# Sequence changes in a nanobody against an HPt domain-containing protein

The target was an HPt domain-containing protein from Caulobacteraceae; HPt domains pass phosphoryl groups along bacterial signalling pathways. The binder was a nanobody, a single antibody domain of 119 residues. Both are numbered sequentially along the chain shown, not by an antibody scheme.

Target sequence: MTTADPLAPLRAKFLVRVADDLARLRAADTSMKDRHYIVHRLAGAAGVFGYAGVTDLARDLDDLLLDQGEAPPEAFAELIAALEGLG

Starting design: EVQLVESGGGVVQPGGSLRLSCAASGSITSDSDVAWYRQAPGKQRELVALIDRVDEPLSADSVKGRFTISRVNAKDTVYLQMNSLRPEDTALYYCYMFRLGGRGGYEYWGQGTLVTVSS

Predicted structure:
């Protein structure tokens, strides 16, 4: 039996934000600073909504960006793929 | 061991206001996404407002324009300002914090504070 989703009132709003975040992460001209901002915000907010895979990927990427100021393209691709799976 | 303690609940008339507080026993609010949930008698708990780790808020349509979530990290305290209260806002209100740290993060819940909007 499907239980009510206590997050439903805000889940759709979060996912609209995710769609915008995806577009910005995919755009070649988005700066690393702007990418880091998106990643930093997602690491927490995705966890609130129970998207543990996204949280783990975003946290690891956030830490790497904080440490090194950049991250390999495959790390962003992995996060993008996980975000696409939320839809 | 982090504990969250809510306060500020009570009985108000429709159209009234209350401010809920959530005090954390550790210095964790600056590293957390913070939310308020509510649970009305006989109903499922629902998320009503969230303020994320970059201070961007989200709120449910049912409370949009009436409830404002905020955070004062120096006091390790989170607030929910509730205006234009309606009888359907009657519920037990829970403070929730999600903190990154370990794999999957950490969740913290308060015990709740009761808000009654009497008709």
């Amino acid at each position: 039996m499907t239980t009510a989703d206590p997050l439903a009132p805000l889940r759709a709003k979060f996912l609209v934000r995710v769609a915008d975040d995806l577009a910005r992460l995919r755009a070649a001209d988005t700066s690393m600073k702007d990418r880091h901002y998106i990643v930093h915000r997602l690491a927490g907010a995705a966890g609130v909504f129970g998207y543990a895979g996204v949280t783990d990927l975003a946290r690891d990427l956030d830490d790497l960006l904080l440490d090194q100021g950049e991250a390999p393209p495959e790390a962003f691709a992995e996060l993008i793929a996980a975000l696409e799976g939320l839809g | 061991e982090v504990q969250l303690v809510e306060s500020g609940g009570g009985v108000v008339q429709p159209g009234g206001s209350l401010r809920l507080s959530c005090a954390a026993s550790g210095s964790i609010t600056s590293d957390s996404d913070v939310a308020w949930y509510r649970q009305a008698p006989g109903k499922q708990r629902e998320l009503v407002a969230l303020i994320d780790r970059v201070d961007e808020p989200l709120s449910a349509d049912s409370v949009k324009g009436r409830f404002t979530i905020s955070r004062v990290n120096a006091k390790d305290t989170v607030y929910l300002q509730m205006n234009s209260l309606r009888p359907e806002d009657t519920a037990l209100y829970y403070c929730y914090m999600f903190r990154l740290g370990g794999r999957g993060g950490y969740e913290y819940w308060g015990q709740g504070t009761l808000v009654t909007v009497s008709s």

In the starting model, all three CDRs and part of the framework met the target. From CDR1, Asp33 packed on the target's Gly44 and Val48, and its side chain hydrogen-bonded to the backbone of Ala45. In CDR2, Leu50 covered the target's Val48 and Phe49, while Asp52 and Glu56 formed salt bridges with its arginines, Arg17 and Arg41. Phe98 in CDR3 lay against the target's Gly44, Gly47 and Val48. Framework residues Tyr37 and Leu47 met its N-terminal loop, around Pro6 and Leu7.

Every structure and every outcome below was computed, with predicted complexes judged at their interface, and nothing was measured. Whether any of these designs really binds is unknown. Each step altered the parent, meaning the best predicted design so far, and a variant became the new parent only if it was predicted to be better.

## Step 1: Val34→Met and Gly105→Ser

Val34, in CDR1, and Gly105, in CDR3, had no steady contact with the target. The Val34→Met, Gly105→Ser variant was predicted to be better able to bind the target, and it became the parent. Neither new side chain touched the target. Elsewhere, the binder's Arg53 gained a hydrogen bond to the backbone of the target's His40, and Leu100 now packed on Thr55 and Arg59. Any benefit was therefore probably indirect, and the two changes cannot be separated.

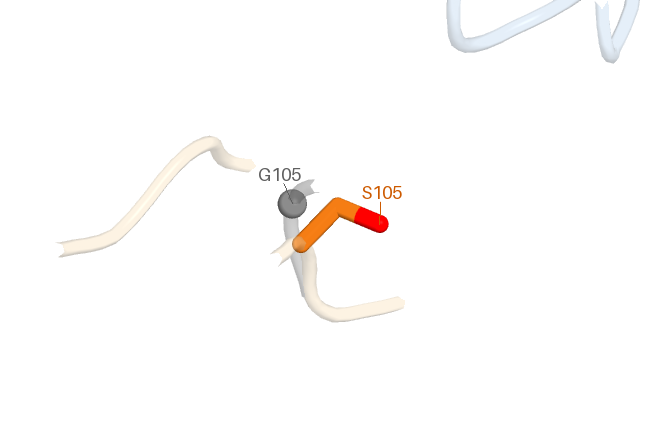
Close-up of Gly105→Ser, with the old side chain in gray and the new one in orange; no target residue (blue in these views) is close enough to be drawn. Only one of the repeated predictions is pictured each time, with dashes for its possible hydrogen bonds; the discussion ignores those that don't recur across predictions.

## Step 2: Asp33→Asn, Phe98→Leu and Gly102→Leu

Asp33 packed on the target's Gly44 and Val48 and hydrogen-bonded to the backbone of Ala45. Phe98 packed on Gly44, Gly47 and Val48, while Gly102 only brushed Arg59. In the triple variant, predicted recognition of the target was far poorer, and the parent was kept. Asn33 preserved the old contacts and added a hydrogen bond to the backbone of Gly44. Leu98 lost Gly44, and the unchanged Leu100 lost Thr55 and Arg59. Leucine's lack of an aromatic ring may have hurt at position 98, but three changes came together.

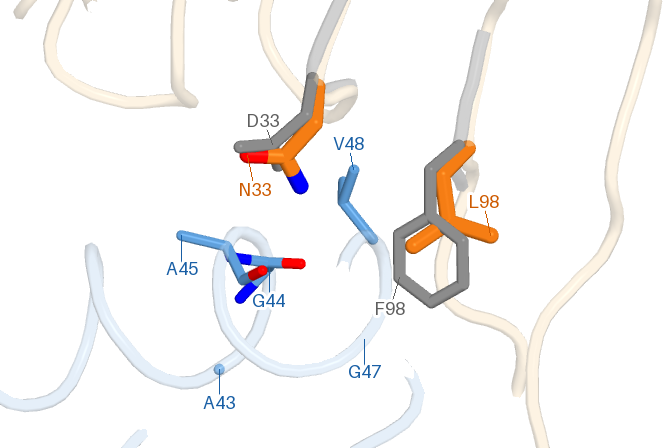
Close-up of Asp33→Asn and Phe98→Leu, with target residues Ala43, Gly44, Ala45, Gly47 and Val48.

## Step 3: Val54→Met

Val54, in CDR2, packed on the target's Tyr37 and Arg41. With Val54→Met, the binder was predicted to hold the target about as firmly as before, so the parent stayed. Met54 kept both contacts and reached His40 as well, while the backbone hydrogen bond from Ser59 to the target's Lys13 disappeared. Both side chains are hydrophobic, which probably explains why the swap was tolerated.

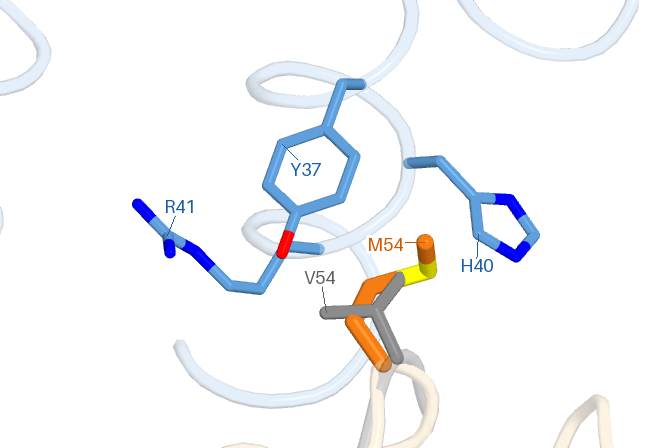
Close-up of Val54→Met, with target residues Tyr37, His40 and Arg41.

## Step 4: Phe98→Leu and Arg103→Gln

Phe98 again packed on the target's Gly44, Gly47 and Val48; Arg103, also in CDR3, lightly touched Arg59. Introduced together, these changes were a severe setback for predicted binding, and the parent was retained. The modelled complex was too uncertain for new contacts to be read. The loss of the aromatic ring at position 98 may again have contributed, though Gln103 could share the blame.

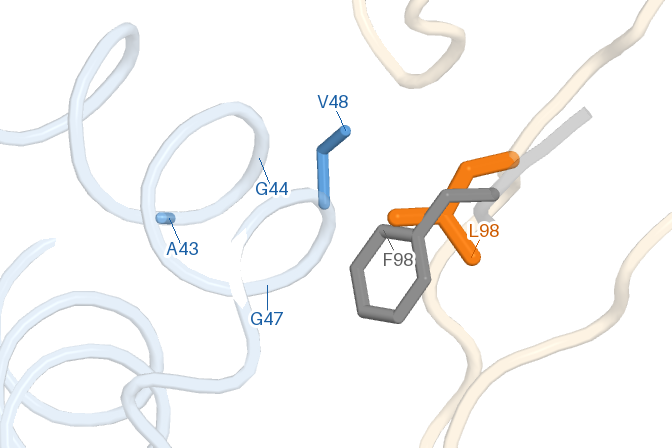
Close-up of Phe98→Leu, with target residues Ala43, Gly44, Gly47 and Val48.

## Step 5: Arg53→Glu, Glu56→Leu and Arg103→Trp

In CDR2, Arg53 hydrogen-bonded to the backbone of the target's His40, packed on His40 and Gly44, and formed a salt bridge with Asp62. Glu56 hydrogen-bonded to Tyr37, and Arg103 grazed Arg59. Grafting all three changes onto the parent greatly loosened its predicted grip on the target, and they were not carried forward. No dependable placement emerged for the new side chains. Glu53 would have brought negative charge towards Asp62, a plausible source of repulsion, but the separate effects remain unknown.

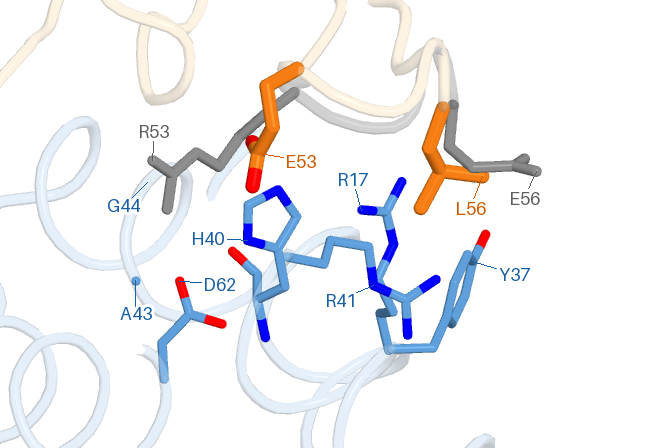
Close-up of Arg53→Glu and Glu56→Leu, the variant laid onto the parent's pose, with target residues Arg17, Tyr37, His40, Arg41, Ala43, Gly44 and Asp62.

## Step 6: Arg53→Tyr and Leu58→Asp

Arg53 had the same contacts with His40, Gly44 and Asp62 as before, and Leu58, at the end of CDR2, packed on the target's Leu10 and Phe14. The double variant was predicted to be far less able to bind the target, leaving the parent in place. The binder now sat differently. Tyr53 packed on the target's Arg17, Tyr37 and Arg41 and hydrogen-bonded to Arg41, whereas Asp58 had no steady contact. A charged side chain probably suited the hydrophobic Leu10 and Phe14 poorly, although this pair does not isolate that effect.

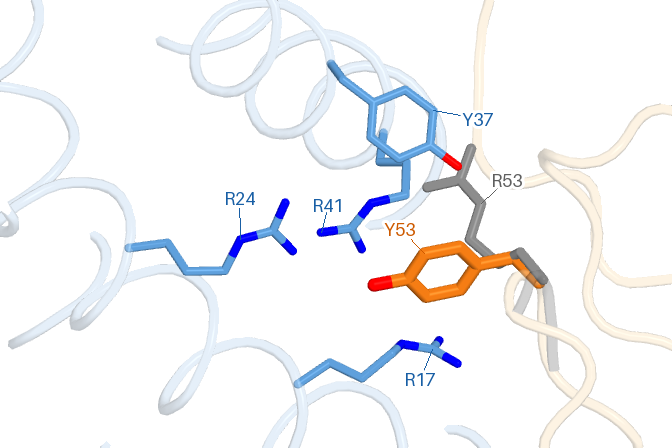
Close-up of Arg53→Tyr, the old binder laid onto the new pose, with target residues Arg17, Arg24, Tyr37 and Arg41.

## Step 7: Asp33→Thr, Asp52→Gln and Gly104→Thr

Asp33 packed on the target's Gly44 and Val48 and hydrogen-bonded to the backbone of Ala45. Asp52 formed a salt bridge with Arg17 and packed on Arg41, while the backbone of Gly104 hydrogen-bonded to Arg59. In this variant, predicted recognition of the target was much poorer, and the parent stood. The new contacts could not be assigned reliably. Uncharged Gln52 could not have kept the salt bridge with Arg17, which may be part of the reason.

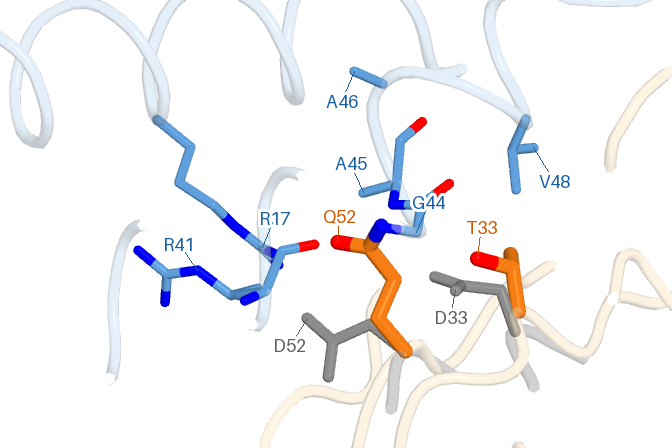
Close-up of Asp52→Gln and Asp33→Thr, the variant laid onto the parent's pose, with target residues Arg17, Arg41, Gly44, Ala45, Ala46 and Val48.

## Step 8: Arg53→Thr and Pro57→Tyr

Arg53 still linked to the target's His40, Gly44 and Asp62; Pro57, nearby in CDR2, had no steady contact. With both changes, the binder was predicted to hold the target far less firmly, and the parent was kept. Neither new side chain could be placed with confidence. Threonine is short and uncharged, so it could not have replaced arginine's salt bridge, but Tyr57 may also have mattered.

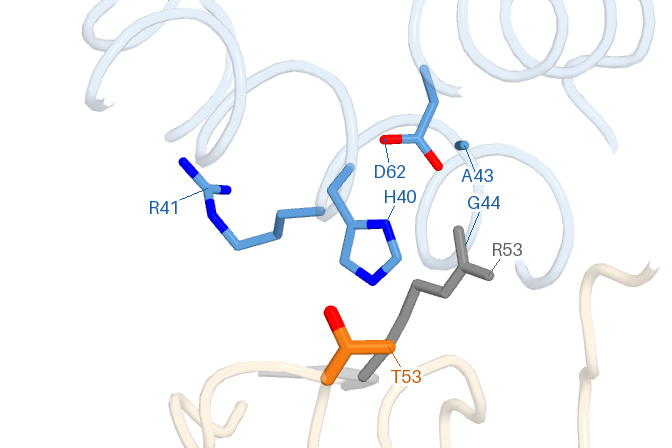
Close-up of Arg53→Thr, with target residues His40, Arg41, Ala43, Gly44 and Asp62.

## Step 9: Gly101→Arg

Gly101, in CDR3, made only slight contact with the target's Arg59. Introduced into the parent, Gly101→Arg was an improvement for predicted binding and was carried forward. Arg101 itself had no steady contact, but the backbone of Arg103 gained a hydrogen bond to the target's Arg59. That bond may have helped, although it also came with two like charges close together, so the contacts explain the gain only in part.

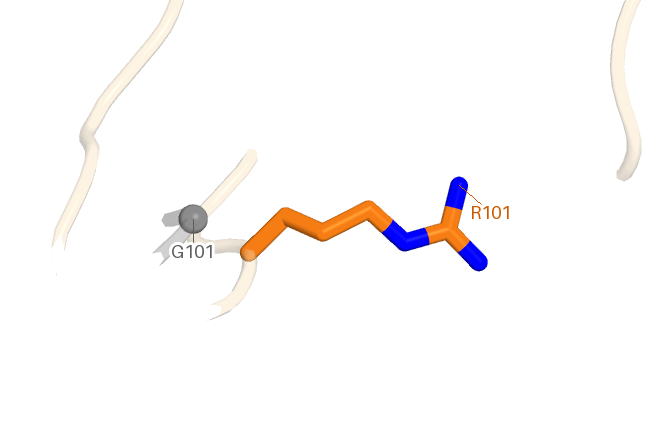
Close-up of Gly101→Arg; no target residue is close enough to be drawn.

## Step 10: Glu56→Asp

Glu56 hydrogen-bonded to the target's Tyr37 and both packed on and formed a salt bridge with Arg41. Grafting Glu56→Asp onto the parent left its predicted grip on the target about the same, and the parent was not replaced. Asp56 kept the hydrogen bond and the salt bridge but lost the packing on Arg41. The preserved negative charge probably accounts for the tolerance.

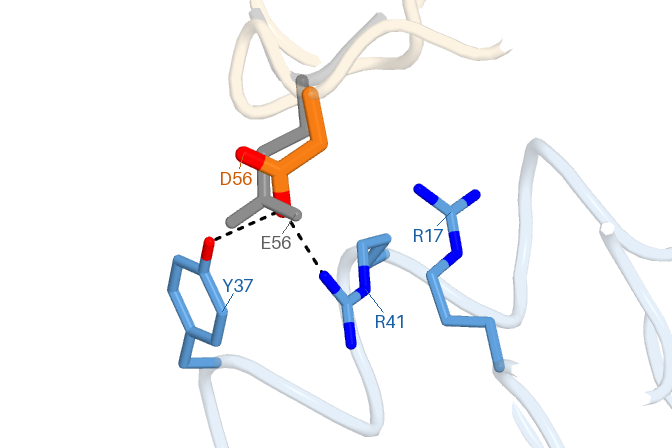
Close-up of Glu56→Asp, with target residues Arg17, Tyr37 and Arg41.

## Step 11: Asp52→Lys

Asp52 formed a salt bridge with the target's Arg17 and packed on Arg41. The Asp52→Lys variant was predicted to be far less able to bind the target, and the parent remained. The new side chain had no trustworthy position. Lysine would have set a positive charge against two arginines, so repulsion is the likely reason. Here the change stood alone, and the loss can be assigned to it.

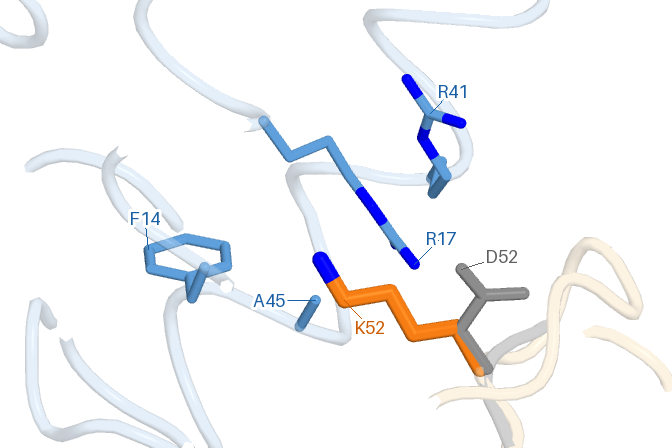
Close-up of Asp52→Lys, the variant laid onto the parent's pose, with target residues Phe14, Arg17, Arg41 and Ala45.

## Step 12: Leu50→Arg and Arg53→Ser

Leu50, in CDR2, packed on the target's Val48 and Phe49. Arg53 hydrogen-bonded to the backbone of His40 and packed on His40 and Gly44. In the double variant, predicted recognition of the target was drastically poorer, and the parent was unchanged. The model gave no reliable view of the new contacts. A charged Arg50 would probably have sat badly against hydrophobic Val48 and Phe49, but the loss of Arg53 is an equally open explanation.

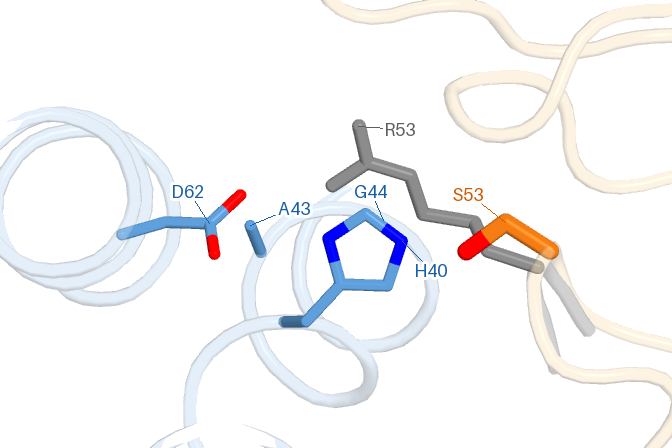
Close-up of Arg53→Ser, the variant laid onto the parent's pose, with target residues His40, Ala43, Gly44 and Asp62.

## Step 13: Ile28→Val, Glu56→Asp and Pro57→Ile

Ile28, in CDR1, had no steady contact, and Pro57 only skimmed the target's Arg17. Glu56 hydrogen-bonded to Tyr37 and engaged Arg41 through packing and a salt bridge. With these three changes, the binder was predicted to hold the target more firmly, and the variant became the parent. Asp56 retained all of Glu56's contacts, Val28 and Ile57 made no steady ones, and Leu58 now also packed on the target's Phe49. Since Glu56→Asp alone had been neutral in this same parent, the gain probably needed one or both of the other changes.

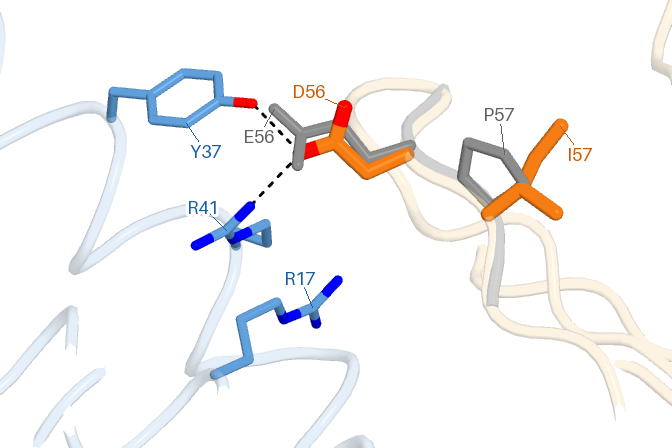
Close-up of Glu56→Asp and Pro57→Ile, with target residues Arg17, Tyr37 and Arg41.

## Step 14: Arg53→Thr and Leu100→Tyr

In this parent Arg53 packed on the target's His40 and Arg41, and Leu100, in CDR3, packed on Ala43, Thr55 and Arg59. Introduced together, the changes were a major setback for predicted binding, and the parent was kept. No new contacts could be read with confidence. Threonine's shorter, uncharged side chain may have been inadequate at position 53, while the effect of the bulkier Tyr100 could not be judged separately.

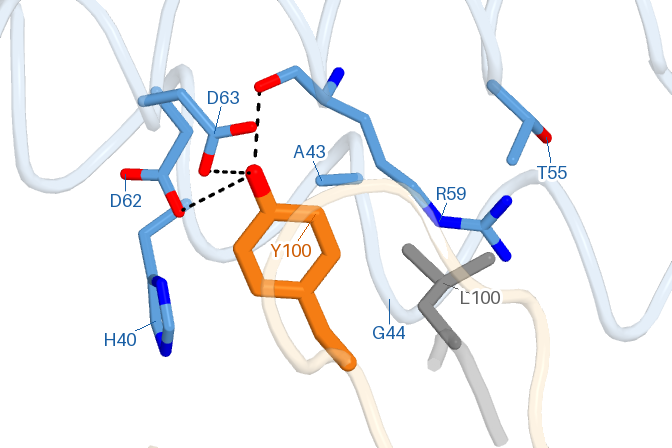
Close-up of Leu100→Tyr, with target residues His40, Ala43, Gly44, Thr55, Arg59, Asp62 and Asp63.

## Step 15: Asp33→Thr and Asp56→Glu

Asp33 packed on the target's Gly44 and Val48 and hydrogen-bonded to the backbone of Ala45; Asp56 held Tyr37 and Arg41. Grafting this pair onto the parent loosened its predicted grip on the target, plainly but less drastically than the largest losses, and the parent stayed. Thr33 kept Val48 but exchanged its hydrogen bond for one to the backbone of Gly44. Glu56 kept its partners and added a salt bridge with Arg17, while Leu58 lost Phe49. The loss of negative charge at position 33 may have been the costlier change, though the pair does not prove it.

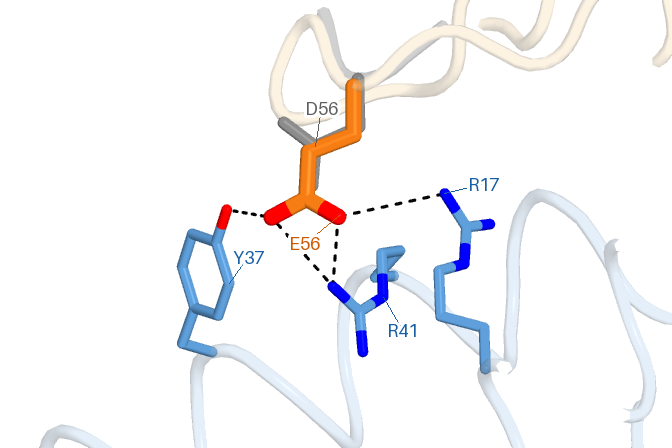
Close-up of Asp56→Glu, with target residues Arg17, Tyr37 and Arg41.

## Step 16: Arg53→Tyr

Arg53 packed on the target's His40 and Arg41. The Arg53→Tyr variant was predicted to be far less able to bind the target, so the parent was retained. The position of Tyr53 remained uncertain. Tyrosine lacks arginine's long, positively charged chain, which is the likely reason, and this time no other change could have caused the loss.

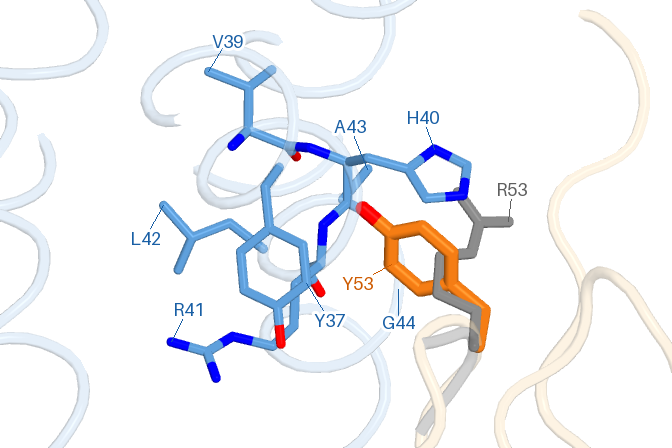
Close-up of Arg53→Tyr, the variant laid onto the parent's pose, with target residues Tyr37, Val39, His40, Arg41, Leu42, Ala43 and Gly44.

## Step 17: Ser59→Thr

Ser59, beside Leu58, made only faint contact with the target's Leu10 and Lys13. In the Ser59→Thr variant, predicted recognition of the target was essentially intact, and the parent was not replaced. Thr59 made the same faint contacts, and Leu58 additionally packed on Lys13. Both side chains are small and carry a hydroxyl group, which fits the neutral result.

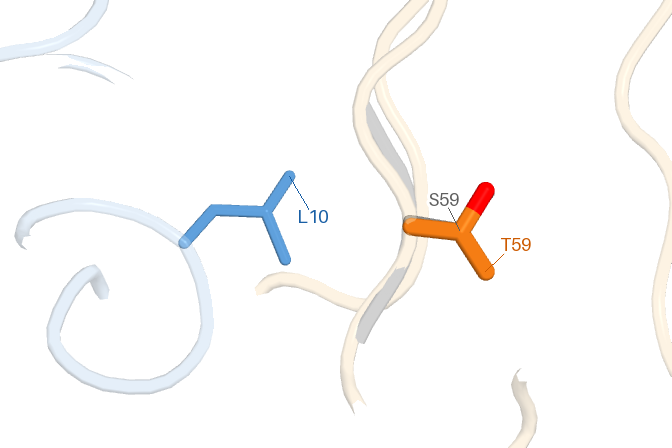
Close-up of Ser59→Thr, with target residue Leu10.

## The final design

The best predicted design was the one produced in step 13. It carried Ile28→Val, Val34→Met, Glu56→Asp, Pro57→Ile, Gly101→Arg and Gly105→Ser, and was predicted to bind far better than the starting design.

Final design: EVQLVESGGGVVQPGGSLRLSCAASGSVTSDSDMAWYRQAPGKQRELVALIDRVDDILSADSVKGRFTISRVNAKDTVYLQMNSLRPEDTALYYCYMFRLRGRGSYEYWGQGTLVTVSS

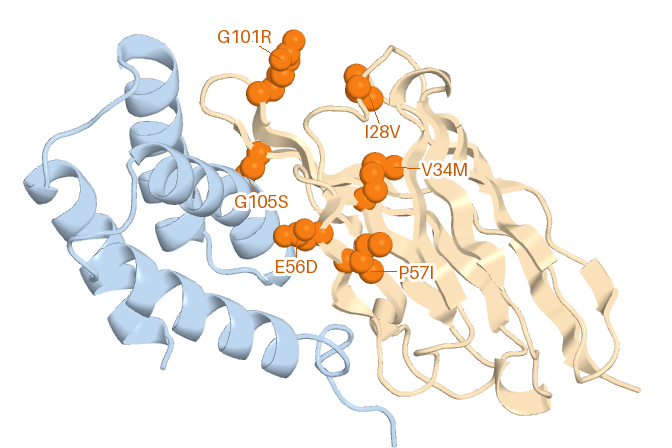
The whole final complex, with the target in pale blue, the binder in pale orange, and the side chains that differ from the start as orange spheres.

## What this target wants from a binder

The predictions favor negative charge in CDR2 facing the target's Arg17 and Arg41. Asp52 should stay acidic: lysine there failed on its own, and glutamine failed in company. Position 56 accepted either aspartate or glutamate, whereas leucine appeared only in a failed combination.

Arg53, near the target's His40, is best left alone. Tyrosine failed there by itself, and glutamate, threonine and serine all appeared in variants that lost heavily.

Hydrophobic side chains suit the surface formed by the target's Leu10, Phe14, Val48 and Phe49. The models favor leucine at positions 50 and 58 and phenylalanine at 98, though the evidence against arginine, aspartate and leucine at these respective sites comes only from combined changes. Position 54 tolerated methionine as well as valine. Asp33 and Leu100 also appear worth keeping, with the same reservation.

Improvement came largely from positions with little or no direct contact: 28, 34, 57, 101 and 105. Only Gly101→Arg was shown to help alone, and the contacts do not fully explain any of these gains. The predictions therefore favor preserving the charged and hydrophobic core of the interface, exploring changes around its edge, and avoiding positive charge at position 52.